Designing an antibody Fv against glutamate–tRNA ligase

How does an antibody grip a patch of helix and loop where proline and leucine lie beside exposed backbone and charges of both signs? Nonpolar groups need cover, while polar groups that give up water need new partners. That is the problem posed by this site on glutamate–tRNA ligase from Alphaproteobacteria. Every structure and binding verdict here comes from computation, not experiment.

Target, possibly one domain of the enzyme: MTPVIEDAAFAAAALELLPETIDADAWSAWTSAVKDKTGAKGKGLFMPLRLILTGQAHGPDMAAMIPLIGRERMIQRLKGETA

Starting Fv: VH: DVQLQESGPSLVKPSQTLSLTCSVTGDTSDIVAWSWIRKFPGNRLEYMGYVNDEGVTYYNPSLKSRISITRDTSKNQYYLDLNSVTTEDTATYYCANGLLEYWGQGTLVTVSA VL: DIVLTQSPATLSVTPGNSVSLSCRASQSIDTSLHWYQQKSHESPRLLIKAASTRESGIPSRFSGSGSGTDFTLSINSVETEDFGMYFCQQYWSLPFTFGGGTKLEIK

Here is the predicted structure of the unmutated complex.
């Protein structure tokens, strides 16, 4: 999967704030931290993360998805690497 | 390619713990989670849960606290324990990768006195 | 839990004819739906992922369509090897759930 990164500074901030454990609560905690750091909210917060992590504008509930993607692949995708 | 194979007892008595092993061989570089699914008589499928590479688990609430899924990454083995079984737990049990793309052949477990 | 309702339960077809199988979700799941084939005494085989993307190695006579709540698996010119059970499965939310299946049998 090739990530879609429209804003490199946003992706870097999201990478720094990625939870150490990707569990059922990680999506909520992560997006809250990214919102606090970057000021992004709503569609301007969730859509860029979805595009980075899935390459798609639409798709499954990200809370359900990220534990199955896994932290290592999420890191690679947040760096813009095909993973 | 990746291959998954379930193993364990084919007959379990009520109130006992059903314990199954999923053995994985081949290229697992793209697999970060492992799931268990069961198929009841009458073709109803039920997703049971997963364990991922970081040891994070999810269990279907329908199984309440009876289920445990664990892993031994050094052996590429993944385990299902289902406690306090009844005859309603009779099913064919499958392991699969997290997104259910690759499935084992399944193993029939009968719960009977 | 998201309920997937498959219809018909049984579909009898003469080889060479085309068929369509329906899967309806109890709420929108966008395109987060897989289709599987399962023959007797075998494991499920992934045919279509994400509602419309054919898995590698799957014959082109299989195609999927739909989004939201209504999904269709189409088989053009059914072959004798296609008989068996077909299941849809959603991955929009946990727990993942499955449809009740459609049995494709020879007429």
């Amino acid at each position: 999967m090739t990530p879609v990164i429209e804003d490199a500074a946003f992706a870097a901030a999201a990478l720094e704030l990625l939870p150490e454990t990707i569990d059922a609560d990680a999506w909520s905690a992560w997006t809250s931290a990214v919102k606090d750091k970057t000021g992004a909210k709503g569609k301007g917060l969730f859509m860029p993360l979805r595009l980075i992590l899935t390459g798609q504008a639409h798709g499954p509930d990200m809370a359900a998805m990220i534990p199955l993607i896994g932290r290592e692949r999420m890191i690679q995708r947040l760096k813009g690497e095909t993973a | 390619d990746v291959q998954l194979q379930e193993s364990g007892p084919s007959l379990v008595k009520p109130s006992q713990t059903l314990s199954l092993t999923c053995s994985v061989t081949g290229d697992t570089s793209d697999i970060v989670a492992w799931s268990w699914i069961r198929k009841f008589p009458g073709n109803r499928l039920e997703y049971m849960g997963y364990v991922n590479d970081e040891g994070v688990t999810y269990y279907n609430p329908s199984l309440k606290s009876r289920i445990s899924i664990t892993r031994d990454t050094s052996k590429n083995q993944y385990y299902l324990d289902l406690n306090s079984v009844t005859t309603e737990d009779t099913a064919t049990y499958y392991c699969a990768n997290g997104l259910l793309e690759y499935w084992g052949q399944g193993t029939l477990v009968t719960v009977s006195a | 839990d998201i309920v997937l309702t498959q219809s018909p339960a049984t579909l009898s077809v003469t080889p060479g004819n085309s068929v369509s199988l329906s899967c309806r979700a109890s709420q929108s799941i966008d395109t987060s739906l897989h289709w599987y084939q399962q023959k007797s005494h075998e494991s499920p085989r992934l045919l279509i992922k994400a509602a419309s993307t054919r898995e590698s190695g799957i014959p082109s006579r299989f195609s999927g369509s739909g989004s939201g709540t209504d999904f269709t698996l189409s088989i053009n010119s059914v072959e004798t090897e296609d008989f068996g059970m077909y299941f849809c499965q959603q991955y929009w939310s946990l727990p993942f759930t499955f449809g009740g299946g459609t049995k494709l049998e020879i007429k």

HC and LC mark the antibody's heavy and light chains, each numbered sequentially; residues without either label belong to the target. Each mutant is made from, and compared with, the best design so far, called the incumbent.

At the outset, HC A33, HC Y50, HC L99 and LC F96 surround L68. HC Y50 also covers P67, whose backbone hydrogen-bonds to HC N52. HC V56 rests against D23, LC W92 against G59 and LC L94 against A64.

Mutant 1. Problem: What does HC V32->N / LC Y91->F do? Solution: It is predicted to boost binding and becomes the incumbent. In CDR-H1, valine only grazes L68, I69 and G70, whereas asparagine lies against G70 and hydrogen-bonds to the R71 backbone. LC 91 stays in light contact with P60. Elsewhere, contacts form with I22 and R73, while LC W92 leaves G59 and LC L94 leaves A64. A polar group plausibly suits the exposed backbone, but neither mutation is tested alone.

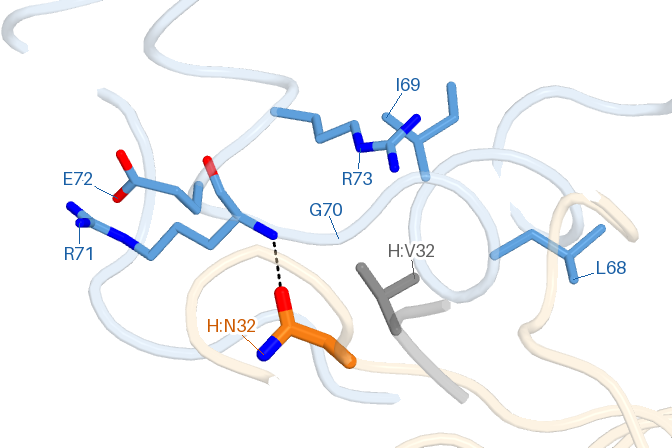
HC V32->N beside target L68 to R73, with the old side chain gray, the new one orange and target residues blue. Here and below, any dashes link polar atoms that lie close in one sampled model; only those that persist from model to model count as bonds in the text.

Mutant 2. Problem: How does LC W92->Y fare in CDR-L3? Solution: This is a better predicted binder and the new incumbent. Tryptophan leans on H58; tyrosine covers P60 and D61 and forms a backbone-to-backbone hydrogen bond with D61. The smaller ring may let the loops approach more closely. As the pose shifts, HC E54 and HC N52 bond to the backbones of R71 and P67 respectively, while HC N32 gives up G70 and R71.

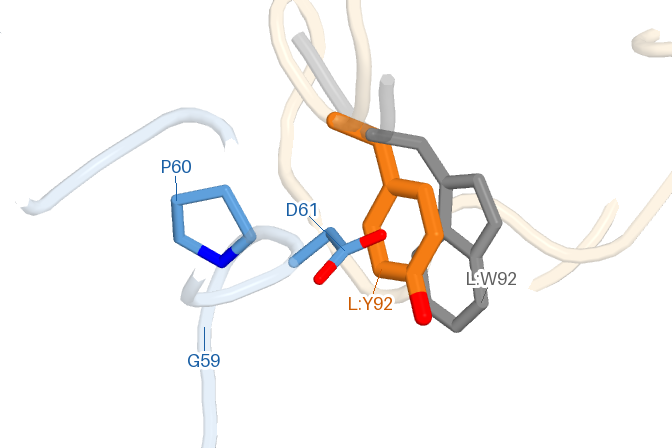
LC W92->Y near target G59, P60 and D61.

Mutant 3. Problem: What follows from HC N32->D / HC Y50->V / LC Y92->N? Solution: Predicted binding falls sharply. No reliable pose emerges, so only the old contacts offer clues. Aspartate lacks the amide donor with which HC N32 probably bonds to the P67 backbone. The other mutations remove rings covering P67 and L68, and P60 and D61. Any of these could contribute.

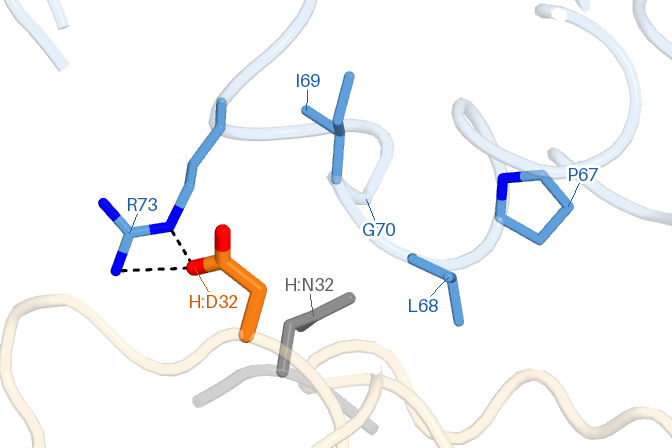
HC N32->D near target P67, L68, G70 and R73.

Mutant 4. Problem: What about HC N52->K in CDR-H2? Solution: It is a far poorer predicted binder. Asparagine hydrogen-bonds to the P67 backbone, and with lysine the complex cannot be placed confidently. Lysine is probably too long for that bond and may bring unwelcome positive charge toward R71.

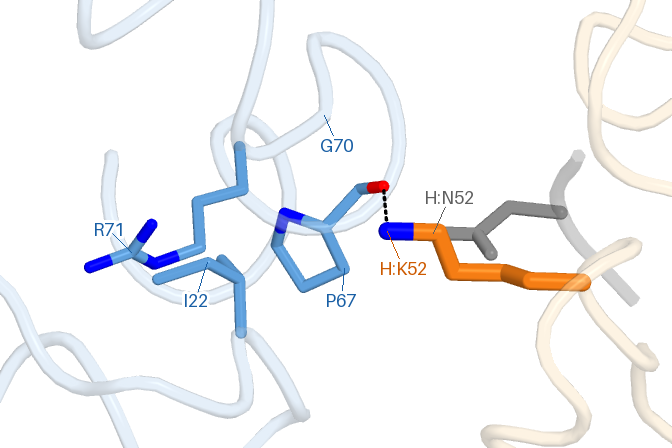
HC N52->K near target I22, P67, G70 and R71.

Mutant 5. Problem: What is the effect of HC Y58->F? Solution: Predicted binding is essentially unchanged, and the incumbent stays. Neither ring makes lasting contact with the target, so the hydroxyl seems dispensable.

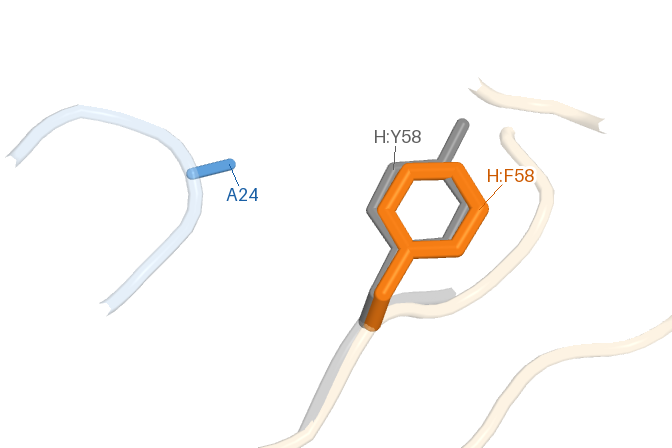
HC Y58->F with target A24.

Mutant 6. Problem: How does LC F96->L compare? Solution: The mutation is predicted to diminish binding greatly. Phenylalanine reaches L68 from CDR-L3, but leucine finds no steady partner. The pose moves, restoring the HC N32 contacts with G70 and R71 but breaking the bonds from HC N52 to P67 and HC E54 to R71. Being nonpolar is apparently insufficient without the ring's reach.

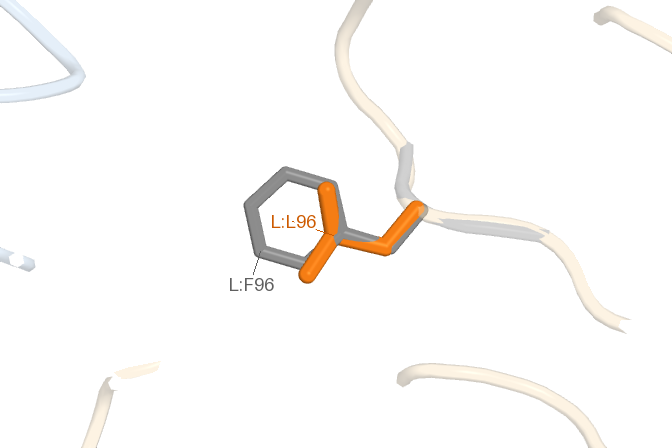
LC F96->L, with no target residue close enough to draw.

Mutant 7. Problem: What comes of LC D30->S / LC F91->V? Solution: The pair makes a much poorer predicted binder. In CDR-L1, aspartate presses against H58 and hydrogen-bonds to both H58 and the G59 backbone; serine keeps none of this. Valine only brushes P60, which phenylalanine covers. Both replacements look too short, though their shares of the loss are unknown.

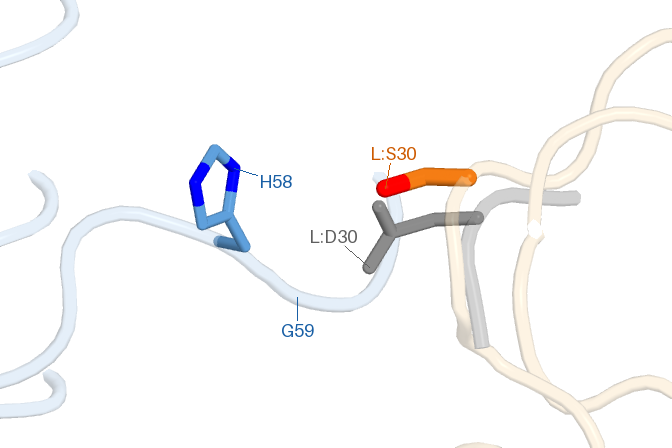
LC D30->S near target H58 and G59.

Mutant 8. Problem: Where does HC N52->T / LC Y92->I / LC F96->L lead? Solution: Predicted binding drops steeply. Threonine loses the P67 hydrogen bond, isoleucine trades P60 and D61 for Q56, and leucine again misses L68. In the altered pose, HC E101 gains a salt bridge with R73, but HC E54 leaves R71 and HC D30 nears the like-charged E72. The LC 96 change is damaging alone, so the other two cannot be judged separately.

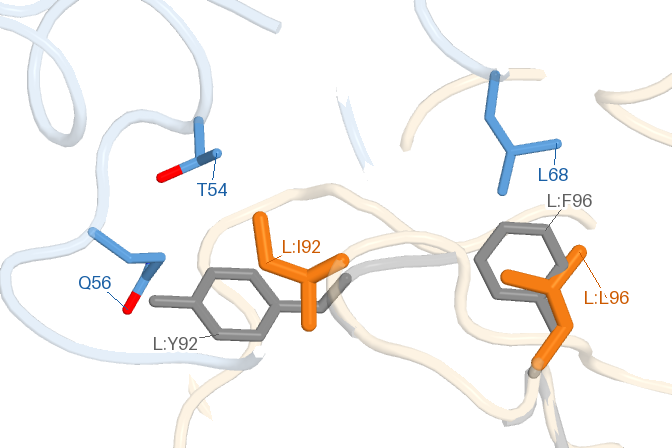
LC Y92->I / LC F96->L with target T54, Q56 and L68.

Mutant 9. Problem: What happens with HC Y50->R / HC G98->L / LC S32->R? Solution: The result is a far poorer predicted binder, with no dependable pose. The original tyrosine covers P67 and L68, the glycine just reaches L68, and the serine sits against P60. Two long cations and a new leucine side chain may crowd these largely nonpolar contacts.

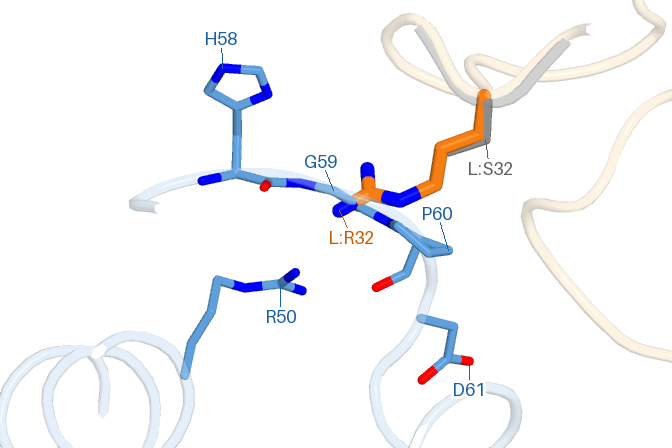
LC S32->R near target R50 and H58 to D61.

Mutant 10. Problem: How does HC S29->A / HC E54->I / LC S93->T perform? Solution: It is predicted to diminish binding severely. Glutamate lies along G70 and R71 and bonds to the R71 and E72 backbone. Isoleucine's side chain cannot accept hydrogen bonds and ends up at D23. Alanine loses a faint touch on R73. Threonine gains P60 as the pose shifts, but LC F91 and LC Y92 lose it. The missing glutamate is a likely, though unisolated, cause.

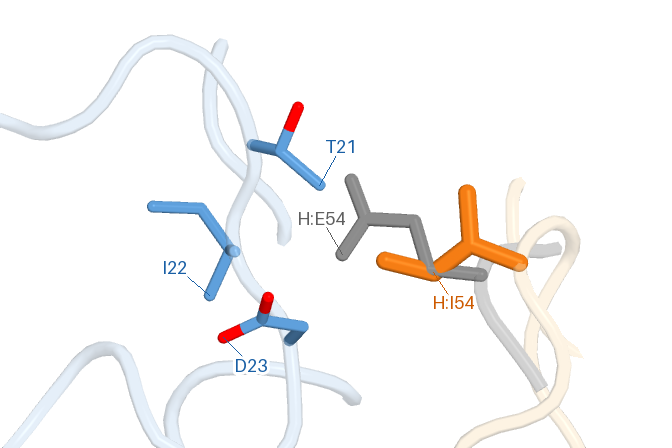
HC E54->I near target T21, I22 and D23.

Mutant 11. Problem: What does LC T31->N change? Solution: Predicted binding stays about level, and the mutation is not kept. A glancing contact with H58 becomes one with G59, suggesting that either small polar residue serves at this edge.

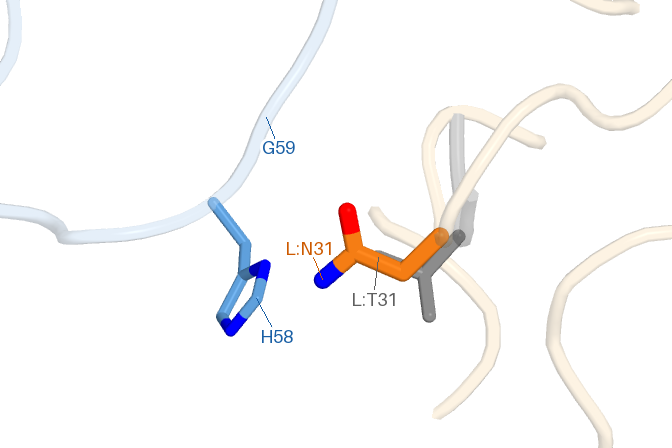
LC T31->N near target H58 and G59.

Mutant 12. Problem: What results from HC Y50->R / LC S32->P / LC F91->Y? Solution: This is a poorer predicted binder. Arginine keeps L68 and bonds to the A64 backbone, but gives up P67. Proline adds G59 to the serine's P60 contact, and tyrosine still meets P60. Uncovering P67 may be the cost, although the contacts do not settle it. HC R50 evidently can be accommodated in a pose, so it need not explain mutant 9 alone.

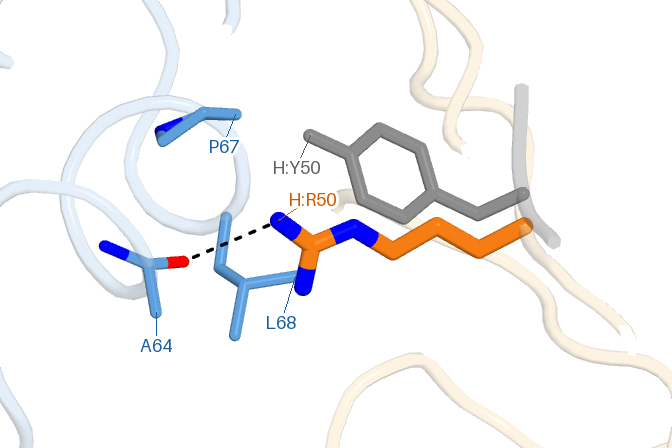
HC Y50->R near target A64, P67 and L68.

Mutant 13. Problem: How does HC I31->T / HC E54->D / LC F91->N turn out? Solution: Binding is predicted to diminish. HC 31 stays clear of the target either way. Aspartate keeps glutamate's charge but, one carbon shorter, loses the backbone bonds and only skims G70 and R71. Asparagine scarcely meets P60. Reach seems to matter at one or both positions.

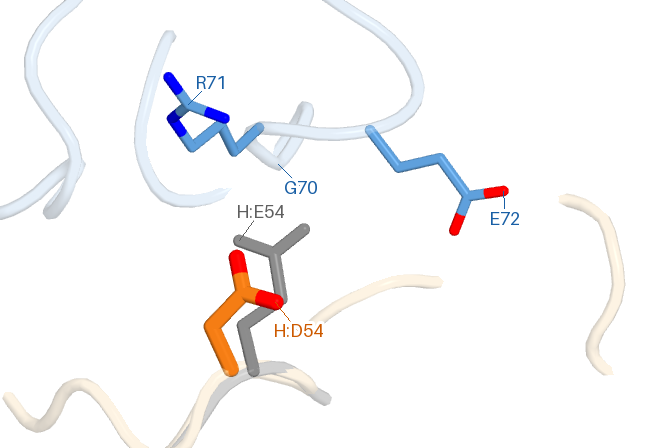
HC E54->D near target G70, R71 and E72.

Mutant 14. Problem: What is the verdict on HC V56->T / LC D30->S? Solution: Predicted binding declines. Threonine retains D23 but loses valine's nonpolar contact with I22. Serine lies loosely by H58 and G59, without aspartate's hydrogen bonds. Those bonds also vanish in mutant 7, which casts suspicion on the serine without proving it responsible.

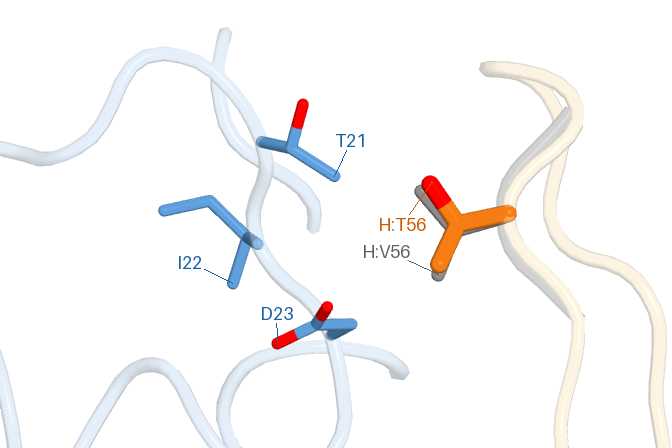
HC V56->T near target T21, I22 and D23.

Mutant 15. Problem: What does LC F91->I do by itself? Solution: It yields a poorer predicted binder. The firm contact with P60 fades to a graze. A flat aromatic face probably fits the proline ring better than a branched chain does, consistent with valine and asparagine also losing their hold here.

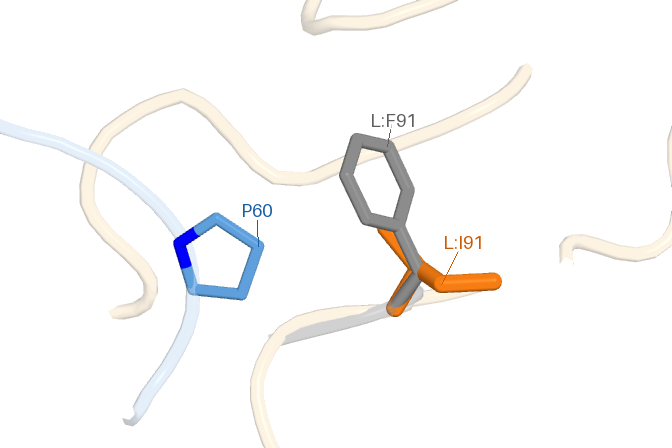
LC F91->I with target P60.

Mutant 16. Problem: And HC S29->Y / LC S32->D / LC F91->I? Solution: The combination is predicted to diminish binding. Tyrosine gains E72 in place of a faint R73 contact, but both LC positions leave P60, aspartate for Q56 and isoleucine for a light touch on M65. The pose changes and HC E54 releases R71. New contacts apparently fail to repay these losses, and isoleucine is already unfavorable alone.

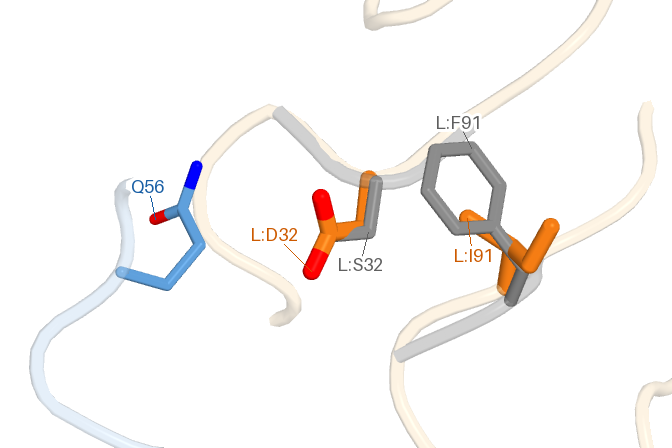
LC S32->D / LC F91->I with target Q56.

Mutant 17. Problem: What follows from HC D30->N / HC N32->T / HC D53->N? Solution: This better predicted binder takes over as incumbent. Threonine hydrogen-bonds to the L68 backbone, where asparagine bonds to that of P67, and HC V56 loses I22. HC 30 and HC 53 make no stable target contact before or after. The new bond may fit better, or removing two negative charges may ease repulsion from acidic residues such as E72; the effects cannot be separated.

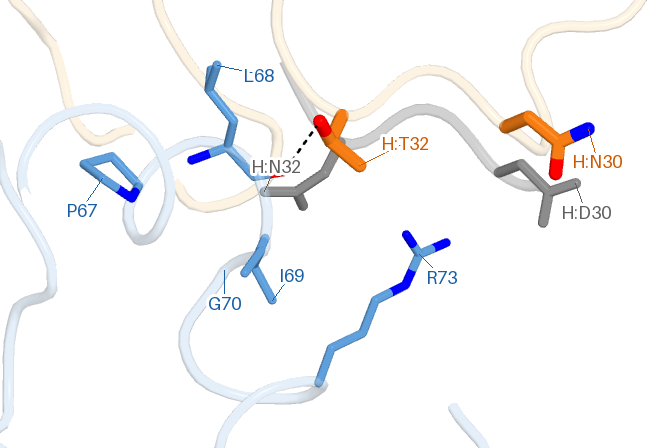
HC N32->T / HC D30->N near target P67 to G70 and R73.

Mutant 18. Problem: How does HC Y58->R fare? Solution: It is a poorer predicted binder. Tyrosine hardly reaches A24, while arginine settles against A64 and the pose shifts. New bonds form to the A64 and I22 backbones, but HC T32 and HC N52 lose theirs to L68 and P67, and HC E54 leaves G70. Unlike phenylalanine, arginine seems to draw the antibody into a less favorable register.

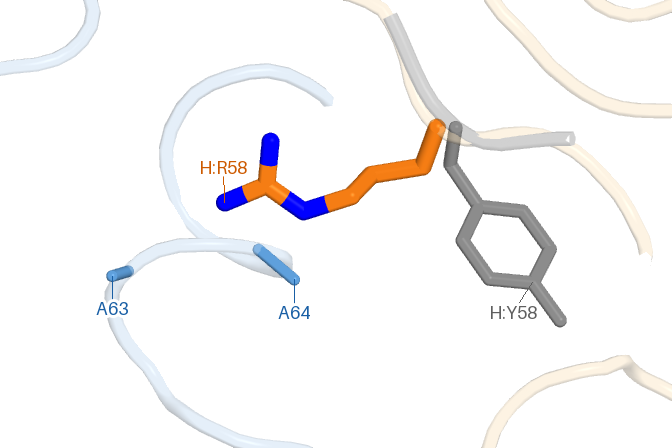
HC Y58->R near target A63 and A64.

The overall best is mutant 17, a far better predicted binder than the start, with a confidently modelled interface. It carries HC D30->N / HC V32->T / HC D53->N / LC Y91->F / LC W92->Y.

Final Fv: VH: DVQLQESGPSLVKPSQTLSLTCSVTGDTSNITAWSWIRKFPGNRLEYMGYVNNEGVTYYNPSLKSRISITRDTSKNQYYLDLNSVTTEDTATYYCANGLLEYWGQGTLVTVSA VL: DIVLTQSPATLSVTPGNSVSLSCRASQSIDTSLHWYQQKSHESPRLLIKAASTRESGIPSRFSGSGSGTDFTLSINSVETEDFGMYFCQQFYSLPFTFGGGTKLEIK

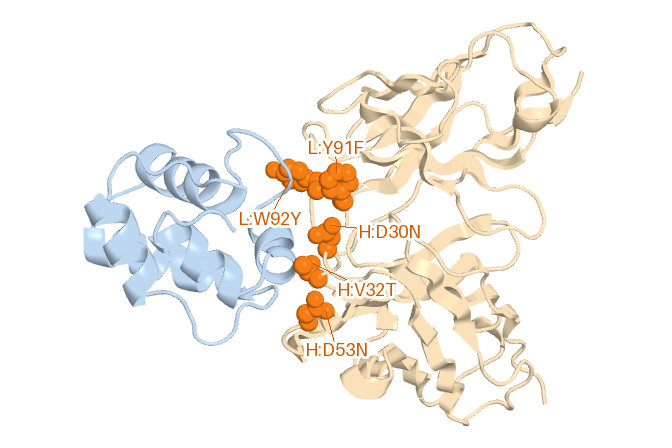
The final complex, with the target pale blue, the binder pale orange and side chains that differ from the start as orange spheres.

What does this target want from a binder? The predictions favor nonpolar cover for P67 and L68, supplied by HC Y50 and, on L68, HC L99. LC 96 does much better as phenylalanine than leucine, although it is not among the final design's main contacts. The loop around P60 favors the rings of LC F91 and LC Y92, with LC D30 at H58 and G59 and LC L94 nearby on A64.

Exposed backbone calls for polar side chains of matching length: HC T32 for L68, HC N52 for P67, and HC E54 for R71 and E72, despite the like charge of E72. Neutral residues at HC 30 and HC 53 accompany the best result, while HC Y58->F and LC T31->N make little difference.

The predictions disfavor replacing the interface rings with smaller aliphatic groups, shortening the acidic side chains that reach backbone, and placing lysine at HC 52 or arginine at HC 58. An added contact is a poor bargain in these models when it displaces the hydrogen bonds along P67 to E72.